Nanobody mutations against a LAGLIDADG homing endonuclease

The surface this nanobody covers is mostly helical, with asparagines and acidic side chains set among a few hydrophobic ones, and beside it lies a loop bearing leucine, alanine and tyrosine. It belongs to a LAGLIDADG homing endonuclease from Araneoidea, of which the sequence here may be a single domain.

Target sequence: MNEKEKRGLAELLGEMSVQDLIEIANLTTNHLAKYDVGVRSNVVINDIIENASTSSEILHRQKVLKDVLYKYLKKNGVAVKAKGRRQDYIRSCLTLWGTTDHLKIDNDENTRQTRSGRIHI

Starting nanobody: ELQLVESGGGLVQAGGSLTVSCAASGFTFFGSAVGWSRQAPGKERELVAAILFDFTAEYADTVKGRFTISRDNAKNTLYLQMNSLKPEDTAMYYCAKLRSIVSGRADYWGQGTQVTVSG

A model of the two together, with the target as the first chain:
């Protein structure tokens, strides 16, 4: 990840509960660490950032909700529709960070169901 | 290629102070999680201090209040200021590029610098 991605992703993840961050960290790190009750969010976010292959991988996690993405984009002065699609918000974040969607195919269940077919990436 | 080179180790009397340094090359030091681990003879390596991606410092309870981690981005150098040293602080001190703060897992280690606390 580039520097804009790391900083932007960290700010976005900082809006989330530590419990949701732990779920993301466990998936991203393949359970490398055991997170105790009371762990600080910045420690968990650090482990996510150091182990993620791309920022788009993290943005596509189920716990990264549409309202988190919208709030982050508004806070950073990005013009976004209040009733926009989650995928459009993800793309807006990636554009702000100077990167692209690196989504690995077929792990996104919502995308898989869109046209009775699979997304080709 | 990533390189981490520690220096500044030595012999110091109990209650004394010492600064160890780590020169890093081959990666962007800014925005990486980096830290210091130590290994005493017959003991497991332990993470004693780290700087996270957001520049906050984390310390092991055994060194908190006595050790201070810092960095100089212009020199791409990491420091560990060790005060109120105890014989129990005697160890090989390693600079590390960290993968996880909680697990202490690192991607790279330096060769280490020996710190010996007498008395």
């Amino acid at each position: 990840m580039n520097e804009k991605e790391k900083r932007g992703l960290a700010e976005l993840l900082g809006e989330m509960s530590v419990q949701d961050l732990i779920e993301i960290a466990n998936l991203t790190t393949n359970h490398l660490a055991k997170y105790d009750v009371g762990v600080r969010s910045n420690v968990v976010i650090n482990d996510i950032i150091e182990n993620a292959s791309t920022s788009s991988e993290i943005l596509h996690r189920q716990k990264v909700l549409k309202d988190v993405l919208y709030k982050y984009l508004k806070k950073n002065g990005v013009a976004v529709k209040a009733k926009g699609r989650r995928q459009d918000y993800i793309r807006s974040c990636l554009t702000l960070w100077g990167t692209t969607d690196h989504l690995k195919i077929d792990n996104d269940e919502n995308t898989r169901q869109t046209r009775s077919g699979r997304i080709h990436i | 290629e990533l390189q981490l080179v520690e220096s500044g180790g030595g012999l110091v009397q109990a209650g004394g102070s010492l600064t160890v340094s780590c020169a890093a090359s081959g990666f962007t030091f800014f925005g990486s999680a980096v830290g210091w681990s130590r290994q005493a003879p017959g003991k497991e390596r332990e993470l004693v201090a780290a700087i996270l991606f957001d520049f906050t410092a984390e310390y092991a309870d055994t060194v908190k209040g006595r050790f201070t981690i810092s960095r100089d981005n212009a020199k791409n150098t990491l420091y560990l200021q060790m005060n109120s040293l105890k014989p129990e602080d005697t160890a090989m001190y390693y600079c590390a590029k960290l993968r996880s703060i909680v697990s202490g897992r690192a991607d790279y280690w330096g060769q280490g610098t020996q710190v010996t606390v007498s008395g």

Residues are numbered sequentially along each chain, without an antibody numbering scheme. At the start, the binder's CDR1 loop meets target E3 and E50, CDR2 lies along the target from R40 to I49, and CDR3 spans target V43, D47, N51 and the loop around L32. Every mutation is in the binder, and each variant is built from the running best and compared with it. All structures and binding outcomes are computed predictions, untested by experiment.

1. Q: What does I101S, in CDR3, do to the starting design? A: It is predicted to weaken binding greatly. Binder I101 rests against target V43 while its backbone hydrogen-bonds to target D47, and with serine the nanobody has no reliable placement. Serine could offer the same backbone bond, so the loss of hydrophobic contact is the likelier cause.

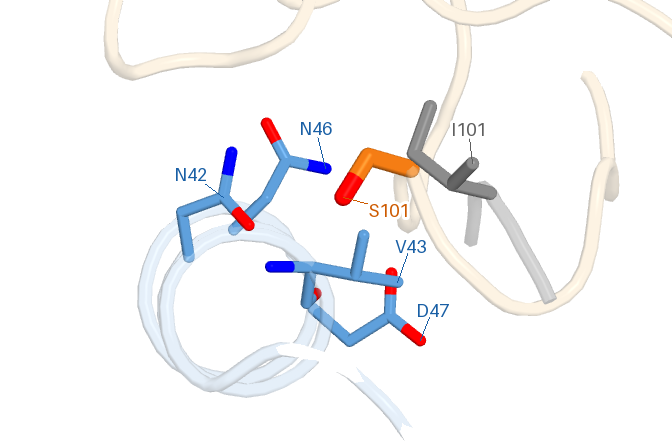
I101S is overlaid on the earlier design's pose, with the old side chain gray, the new one orange and target N42, V43, N46 and D47 blue. In every panel, a dashed line is a polar contact in that particular model; the text follows the consensus of the predictions, so the two can differ.

2. Q: How do the CDR3 mutations V102L and R105K fare together? A: The variant ranks far lower. Binder V102 sits against target A33 and Y35, and binder R105 against target L32. Both mutations are chemically mild, yet the modelled complex becomes uncertain. Leucine may be too long for this spot, though its effect cannot be separated from that of lysine.

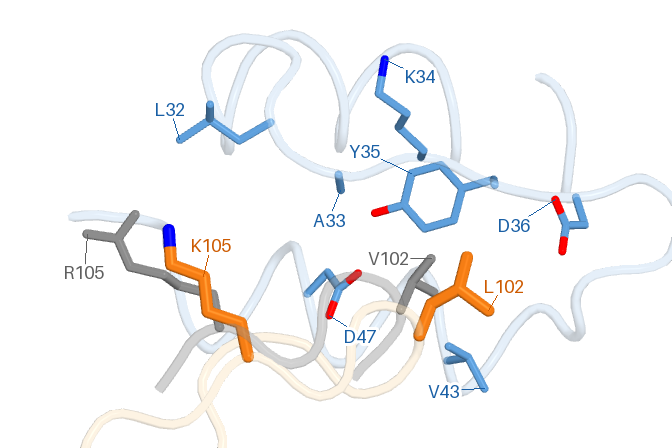
V102L and R105K are shown with target L32, A33, Y35 and their neighbors.

3. Q: What happens with I101V? A: The rank is about the same, and the starting design remains the running best. Valine preserves the contact with target V43 and the backbone hydrogen bond to target D47, although binder R99 stops packing against target N51. Set beside the serine result, this suggests that a branched hydrophobic side chain matters more here than its exact length.

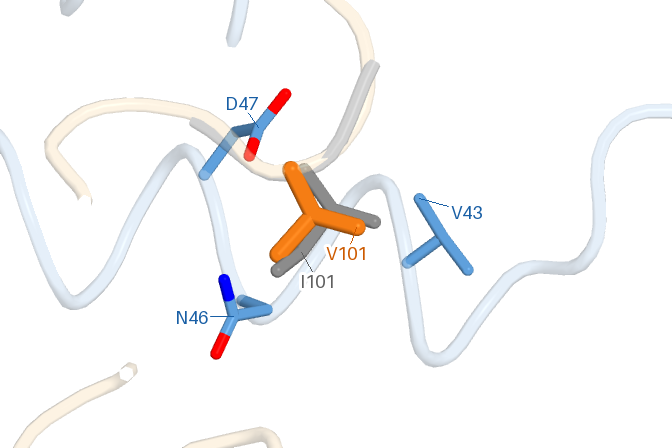
I101V appears beside target V43, N46 and D47.

4. Q: Where does A33S, in the binder's CDR1, rank? A: It ranks higher and becomes the running best. The alanine lies against target E50 and hydrogen-bonds to it through the backbone. Serine keeps those contacts and adds side-chain hydrogen bonds to target N46 and E50, while binder R99 loses touch with target L32. The hydroxyl probably helps by pairing with polar groups on the helix while adding little bulk.

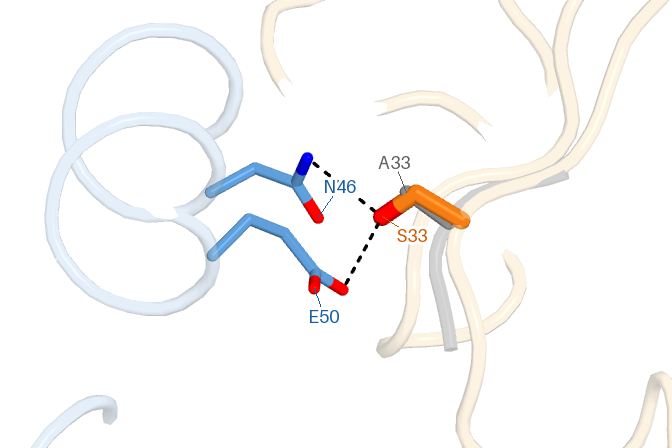
A33S is drawn with target N46 and E50.

5. Q: What follows from combining F53L in CDR2 with I101Q in CDR3? A: The variant is predicted to bind far more weakly. In the running best, binder F53 contacts target K6, A10, N46 and I49, and binder I101 covers target V43. No dependable complex emerges for the pair. Polar glutamine may suit V43 poorly, as serine seems to, but this variant alone cannot assign the blame.

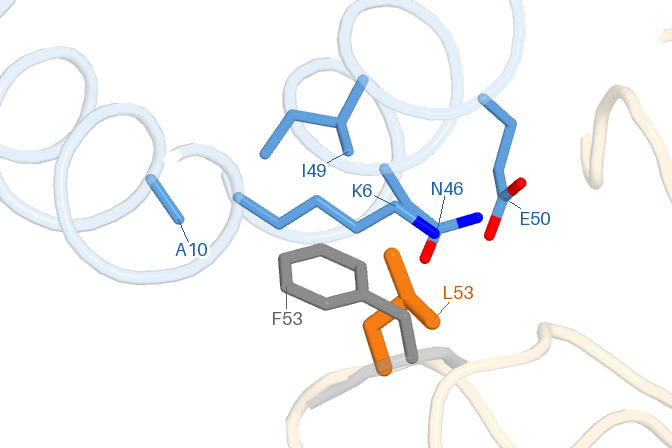
F53L is superimposed on the earlier pose near target K6, A10, N46, I49 and E50.

6. Q: What is the effect of reversing a CDR3 charge with R105D? A: Predicted binding is essentially unchanged, and the mutation is not kept. Binder R105 leans on target L32 and, in the running best, hydrogen-bonds to target N51. Aspartate retains only the L32 contact, so neither the positive charge nor that hydrogen bond appears essential.

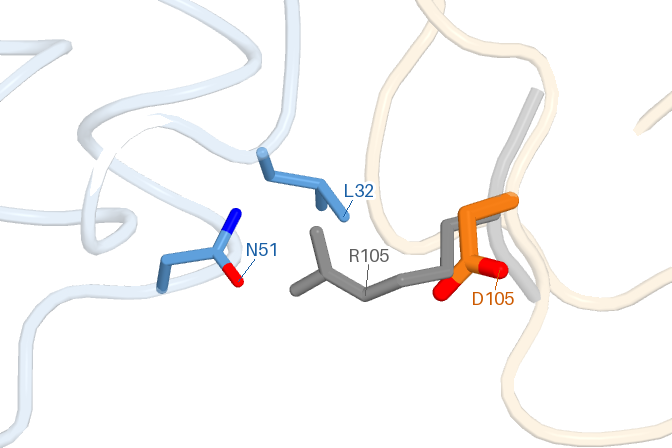
R105D is shown next to target L32 and N51.

7. Q: How does the design respond to F53N with V102F? A: It ranks far lower, and its position on the target becomes unclear. Asparagine removes the ring that meets target A10 and I49, while phenylalanine puts a large ring where valine fits against target A33 and Y35. Lost hydrophobic contact, crowding at the loop, or both could be responsible.

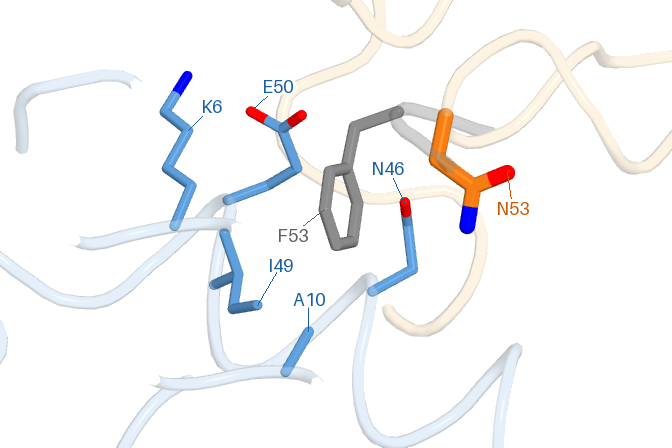
F53N is placed on the earlier pose among target K6, A10, N46, I49 and E50.

8. Q: What does L52V, in CDR2, do? A: This mutation is predicted to weaken binding sharply. Binder L52 nestles against target N42, V43 and N46, and the valine variant yields no trustworthy arrangement. Valine is also hydrophobic but is shorter and branches closer to the backbone, so leucine's reach and shape probably matter on this part of the helix.

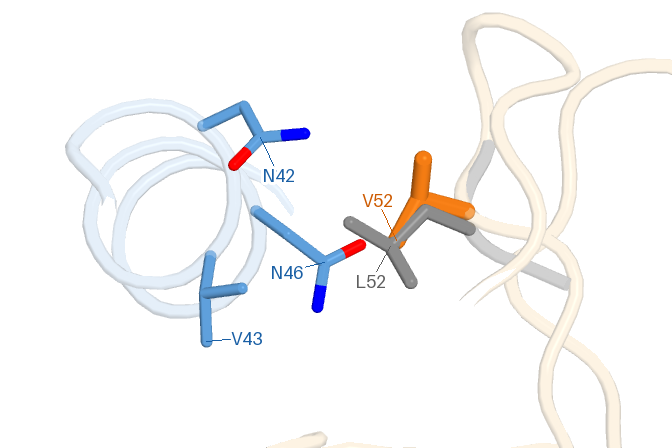
L52V appears with target N42, V43 and N46.

9. Q: How does S33N compare with the running best? A: It ranks far lower. Binder S33 hydrogen-bonds to target N46 and E50, and although asparagine can also form hydrogen bonds, the variant cannot be placed with confidence. The larger amide may not fit where the small hydroxyl does.

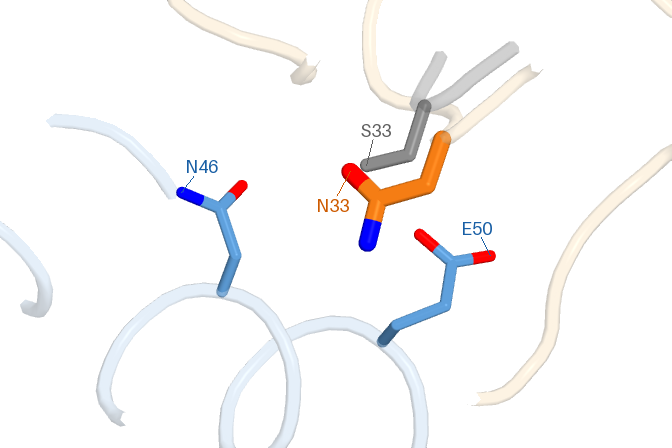
S33N is drawn beside target N46 and E50.

10. Q: What comes of T56S in CDR2 together with R99H in CDR3? A: Much weaker binding is predicted, with no settled binding geometry. Binder T56 only grazes target N42, whereas binder R99 lies against target N51 and makes a backbone hydrogen bond to it. Histidine may lack the reach of arginine, but the loss of threonine's methyl group could also contribute.

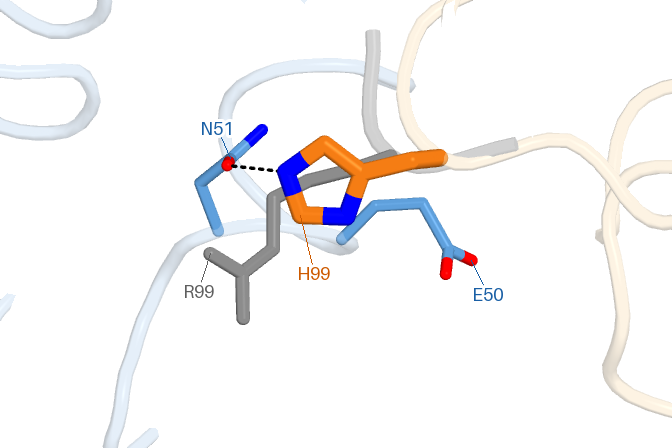
R99H is shown with target E50 and N51.

11. Q: Where does T56L rank on its own? A: It ranks far lower than the running best. Binder T56 makes only glancing contact with target N42, and the leucine variant is too uncertain to inspect, so the contacts do not explain the drop. One possibility is that threonine supports the shape of CDR2.

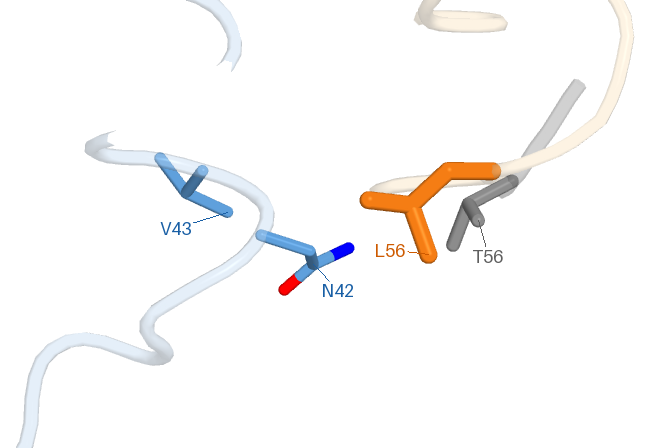
T56L is overlaid on the earlier pose beside target N42 and V43.

12. Q: What is predicted for S100R, in CDR3? A: The variant is predicted to bind much more weakly. Binder S100 hydrogen-bonds to target D47. Arginine might in principle form a salt bridge with that acid, but no convincing complex results. A long side chain probably lacks room here, however complementary its charge.

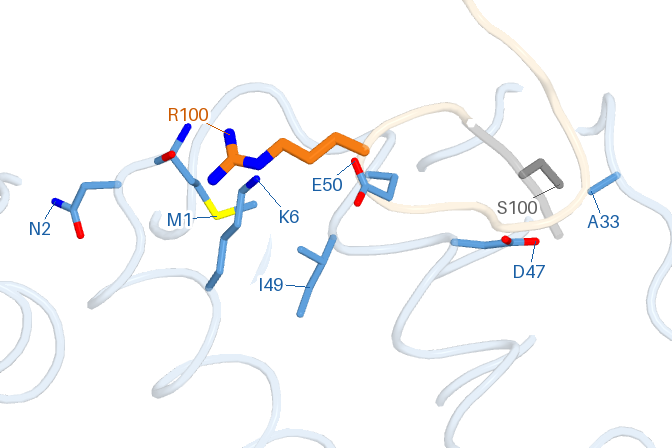
S100R is laid onto the earlier pose, with target residues including K6, D47, I49 and E50.

13. Q: How do V102A and R105V fare together in CDR3? A: They are predicted to strengthen binding, and both join A33S in the running best. Binder A102 keeps contact with target Y35 but gives up target A33, and binder V105 stays against target L32 without arginine's hydrogen bond to target N51. Elsewhere, binder I101 gains contact with target N46 and binder L52 loses target V43. Smaller side chains may let CDR3 settle more comfortably, though neither mutation can be credited alone.

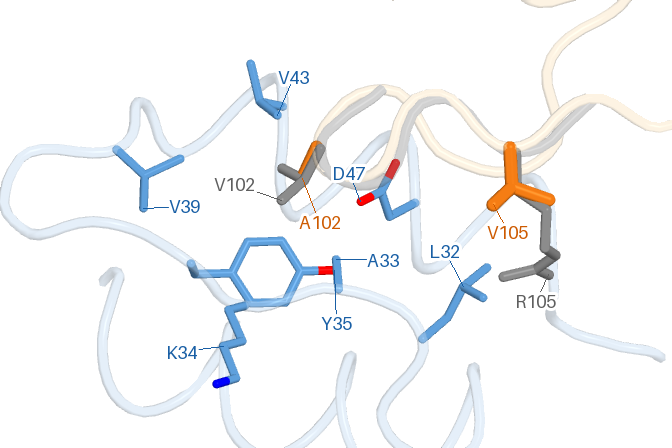
V102A and R105V appear with target L32, A33, Y35, V43 and D47.

14. Q: What does S33N do in this new background? A: It again ranks far lower, this time with contacts that can be read. Asparagine keeps a hydrogen bond to target E50 but loses serine's bond to target N46, along with the backbone bond and packing at E50. This supports the inference that extra bulk keeps CDR1 from sitting close to the helix.

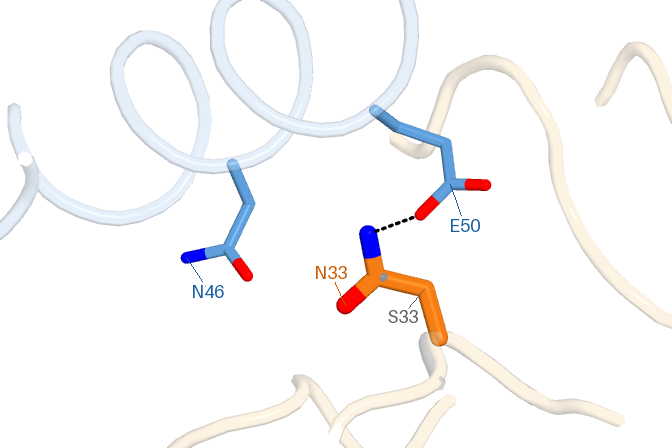
S33N is shown near target N46 and E50.

15. Q: What happens when CDR2 takes both L52D and F53H? A: The pair is predicted to weaken binding severely, leaving no credible docked arrangement. In the running best, binder L52 touches target N42 and N46, and binder F53 touches target K6, A10, N46 and I49. Both replacements are more polar, and burying aspartate's charge could be especially costly, but their separate effects are unknown.

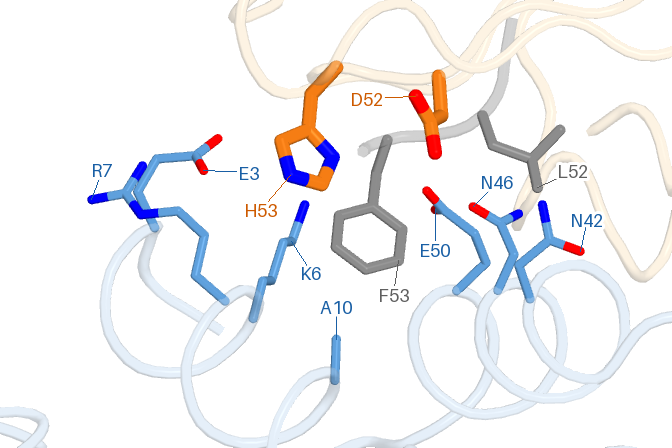
L52D and F53H are superimposed on the earlier pose near target K6, A10, N42, N46 and E50.

16. Q: How does S100D with S103Y compare? A: This CDR3 variant ranks far lower and has no well-defined position on the target. Binder S100 hydrogen-bonds to target D47 and touches target L32, while binder S103 fits against target L32 and A33. Aspartate may be repelled by D47, and tyrosine may crowd the loop; either could account for the result.

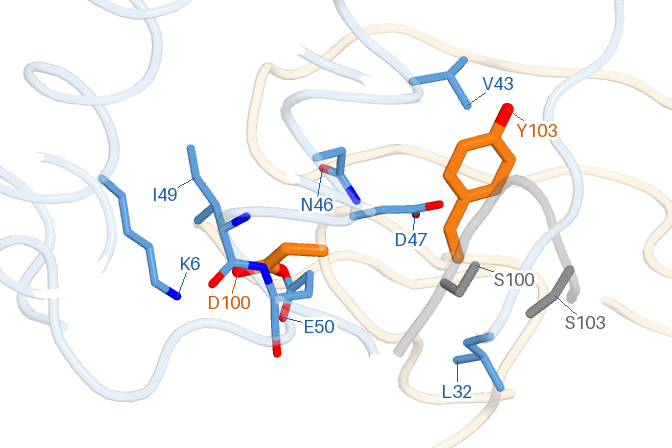
S100D and S103Y are placed on the earlier pose with target L32, V43, N46, D47 and E50.

17. Q: What is the effect of S33I? A: Binding is predicted to be far weaker. Isoleucine still touches target E50 but makes none of serine's hydrogen bonds. Binder F30 gains contact with target E3, while binder D107 comes close to the like-charged target E50. Lost polar contacts and this repulsion plausibly explain the drop, and as with asparagine, size may be the underlying problem.

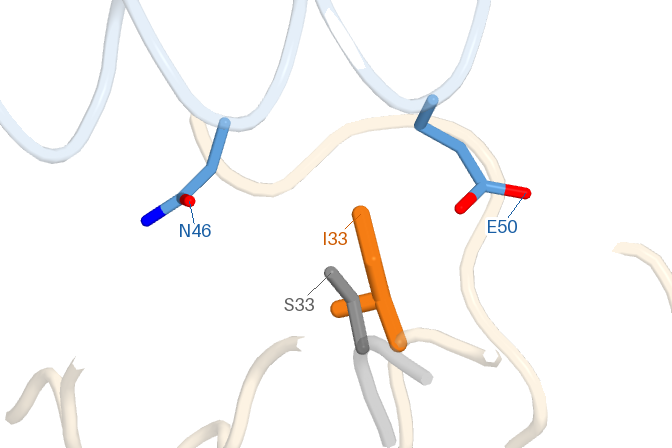
S33I is drawn with target N46 and E50.

18. Q: What does F53L do by itself? A: The variant is predicted to bind more tightly and becomes the running best. Leucine keeps the backbone hydrogen bond to target N46 and the packing against N46 and I49, exchanging target K6 and A10 for E50. Binder L52 also regains target V43, so CDR2 may sit more snugly on the helix. In hindsight, I101Q is the likelier cause of the drop in variant 5, although the backgrounds differ.

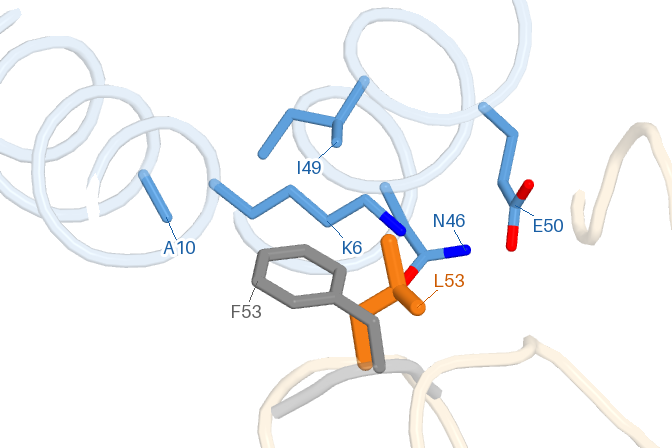
F53L appears among target K6, A10, N46, I49 and E50.

The best design overall carries A33S, F53L, V102A and R105V. It ranks far higher than the start, and its interface is predicted with confidence.

Final nanobody: ELQLVESGGGLVQAGGSLTVSCAASGFTFFGSSVGWSRQAPGKERELVAAILLDFTAEYADTVKGRFTISRDNAKNTLYLQMNSLKPEDTAMYYCAKLRSIASGVADYWGQGTQVTVSG

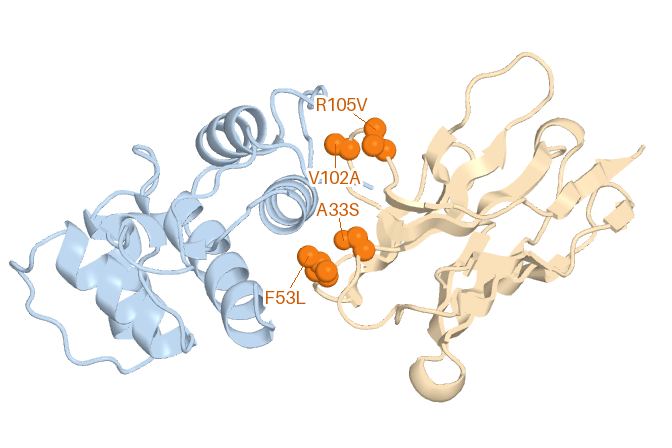
The whole final complex shows the target in pale blue and the binder in pale orange, with side chains that differ from the start as orange spheres.

The predictions favor a binder that fits closely along the target helix from N42 to N51. Small hydroxyl side chains suit its polar groups, with binder S33 bonding to target N46 and E50 and binder S100 to target D47. Medium aliphatic side chains supply the packing around target V43, N46 and I49: leucine at binder positions 52 and 53, and isoleucine or valine at 101. In the final model, binder T56 hydrogen-bonds to target N42, binder R99 contacts target L32 and N51, and binder E58, which is never varied, forms a salt bridge with target R40. Against the target loop from L32 to Y35, the favored combination is compact, with binder A102, S103 and V105, although position 105 also accepts either charge.

The predictions disfavor larger side chains than serine at binder positions 33 and 100, valine at 52, leucine at 56 and polar residues at 101. Extra bulk at 102 or 103, polar residues at 52 or 53 and histidine at 99 also look risky, though that evidence comes only from paired mutations.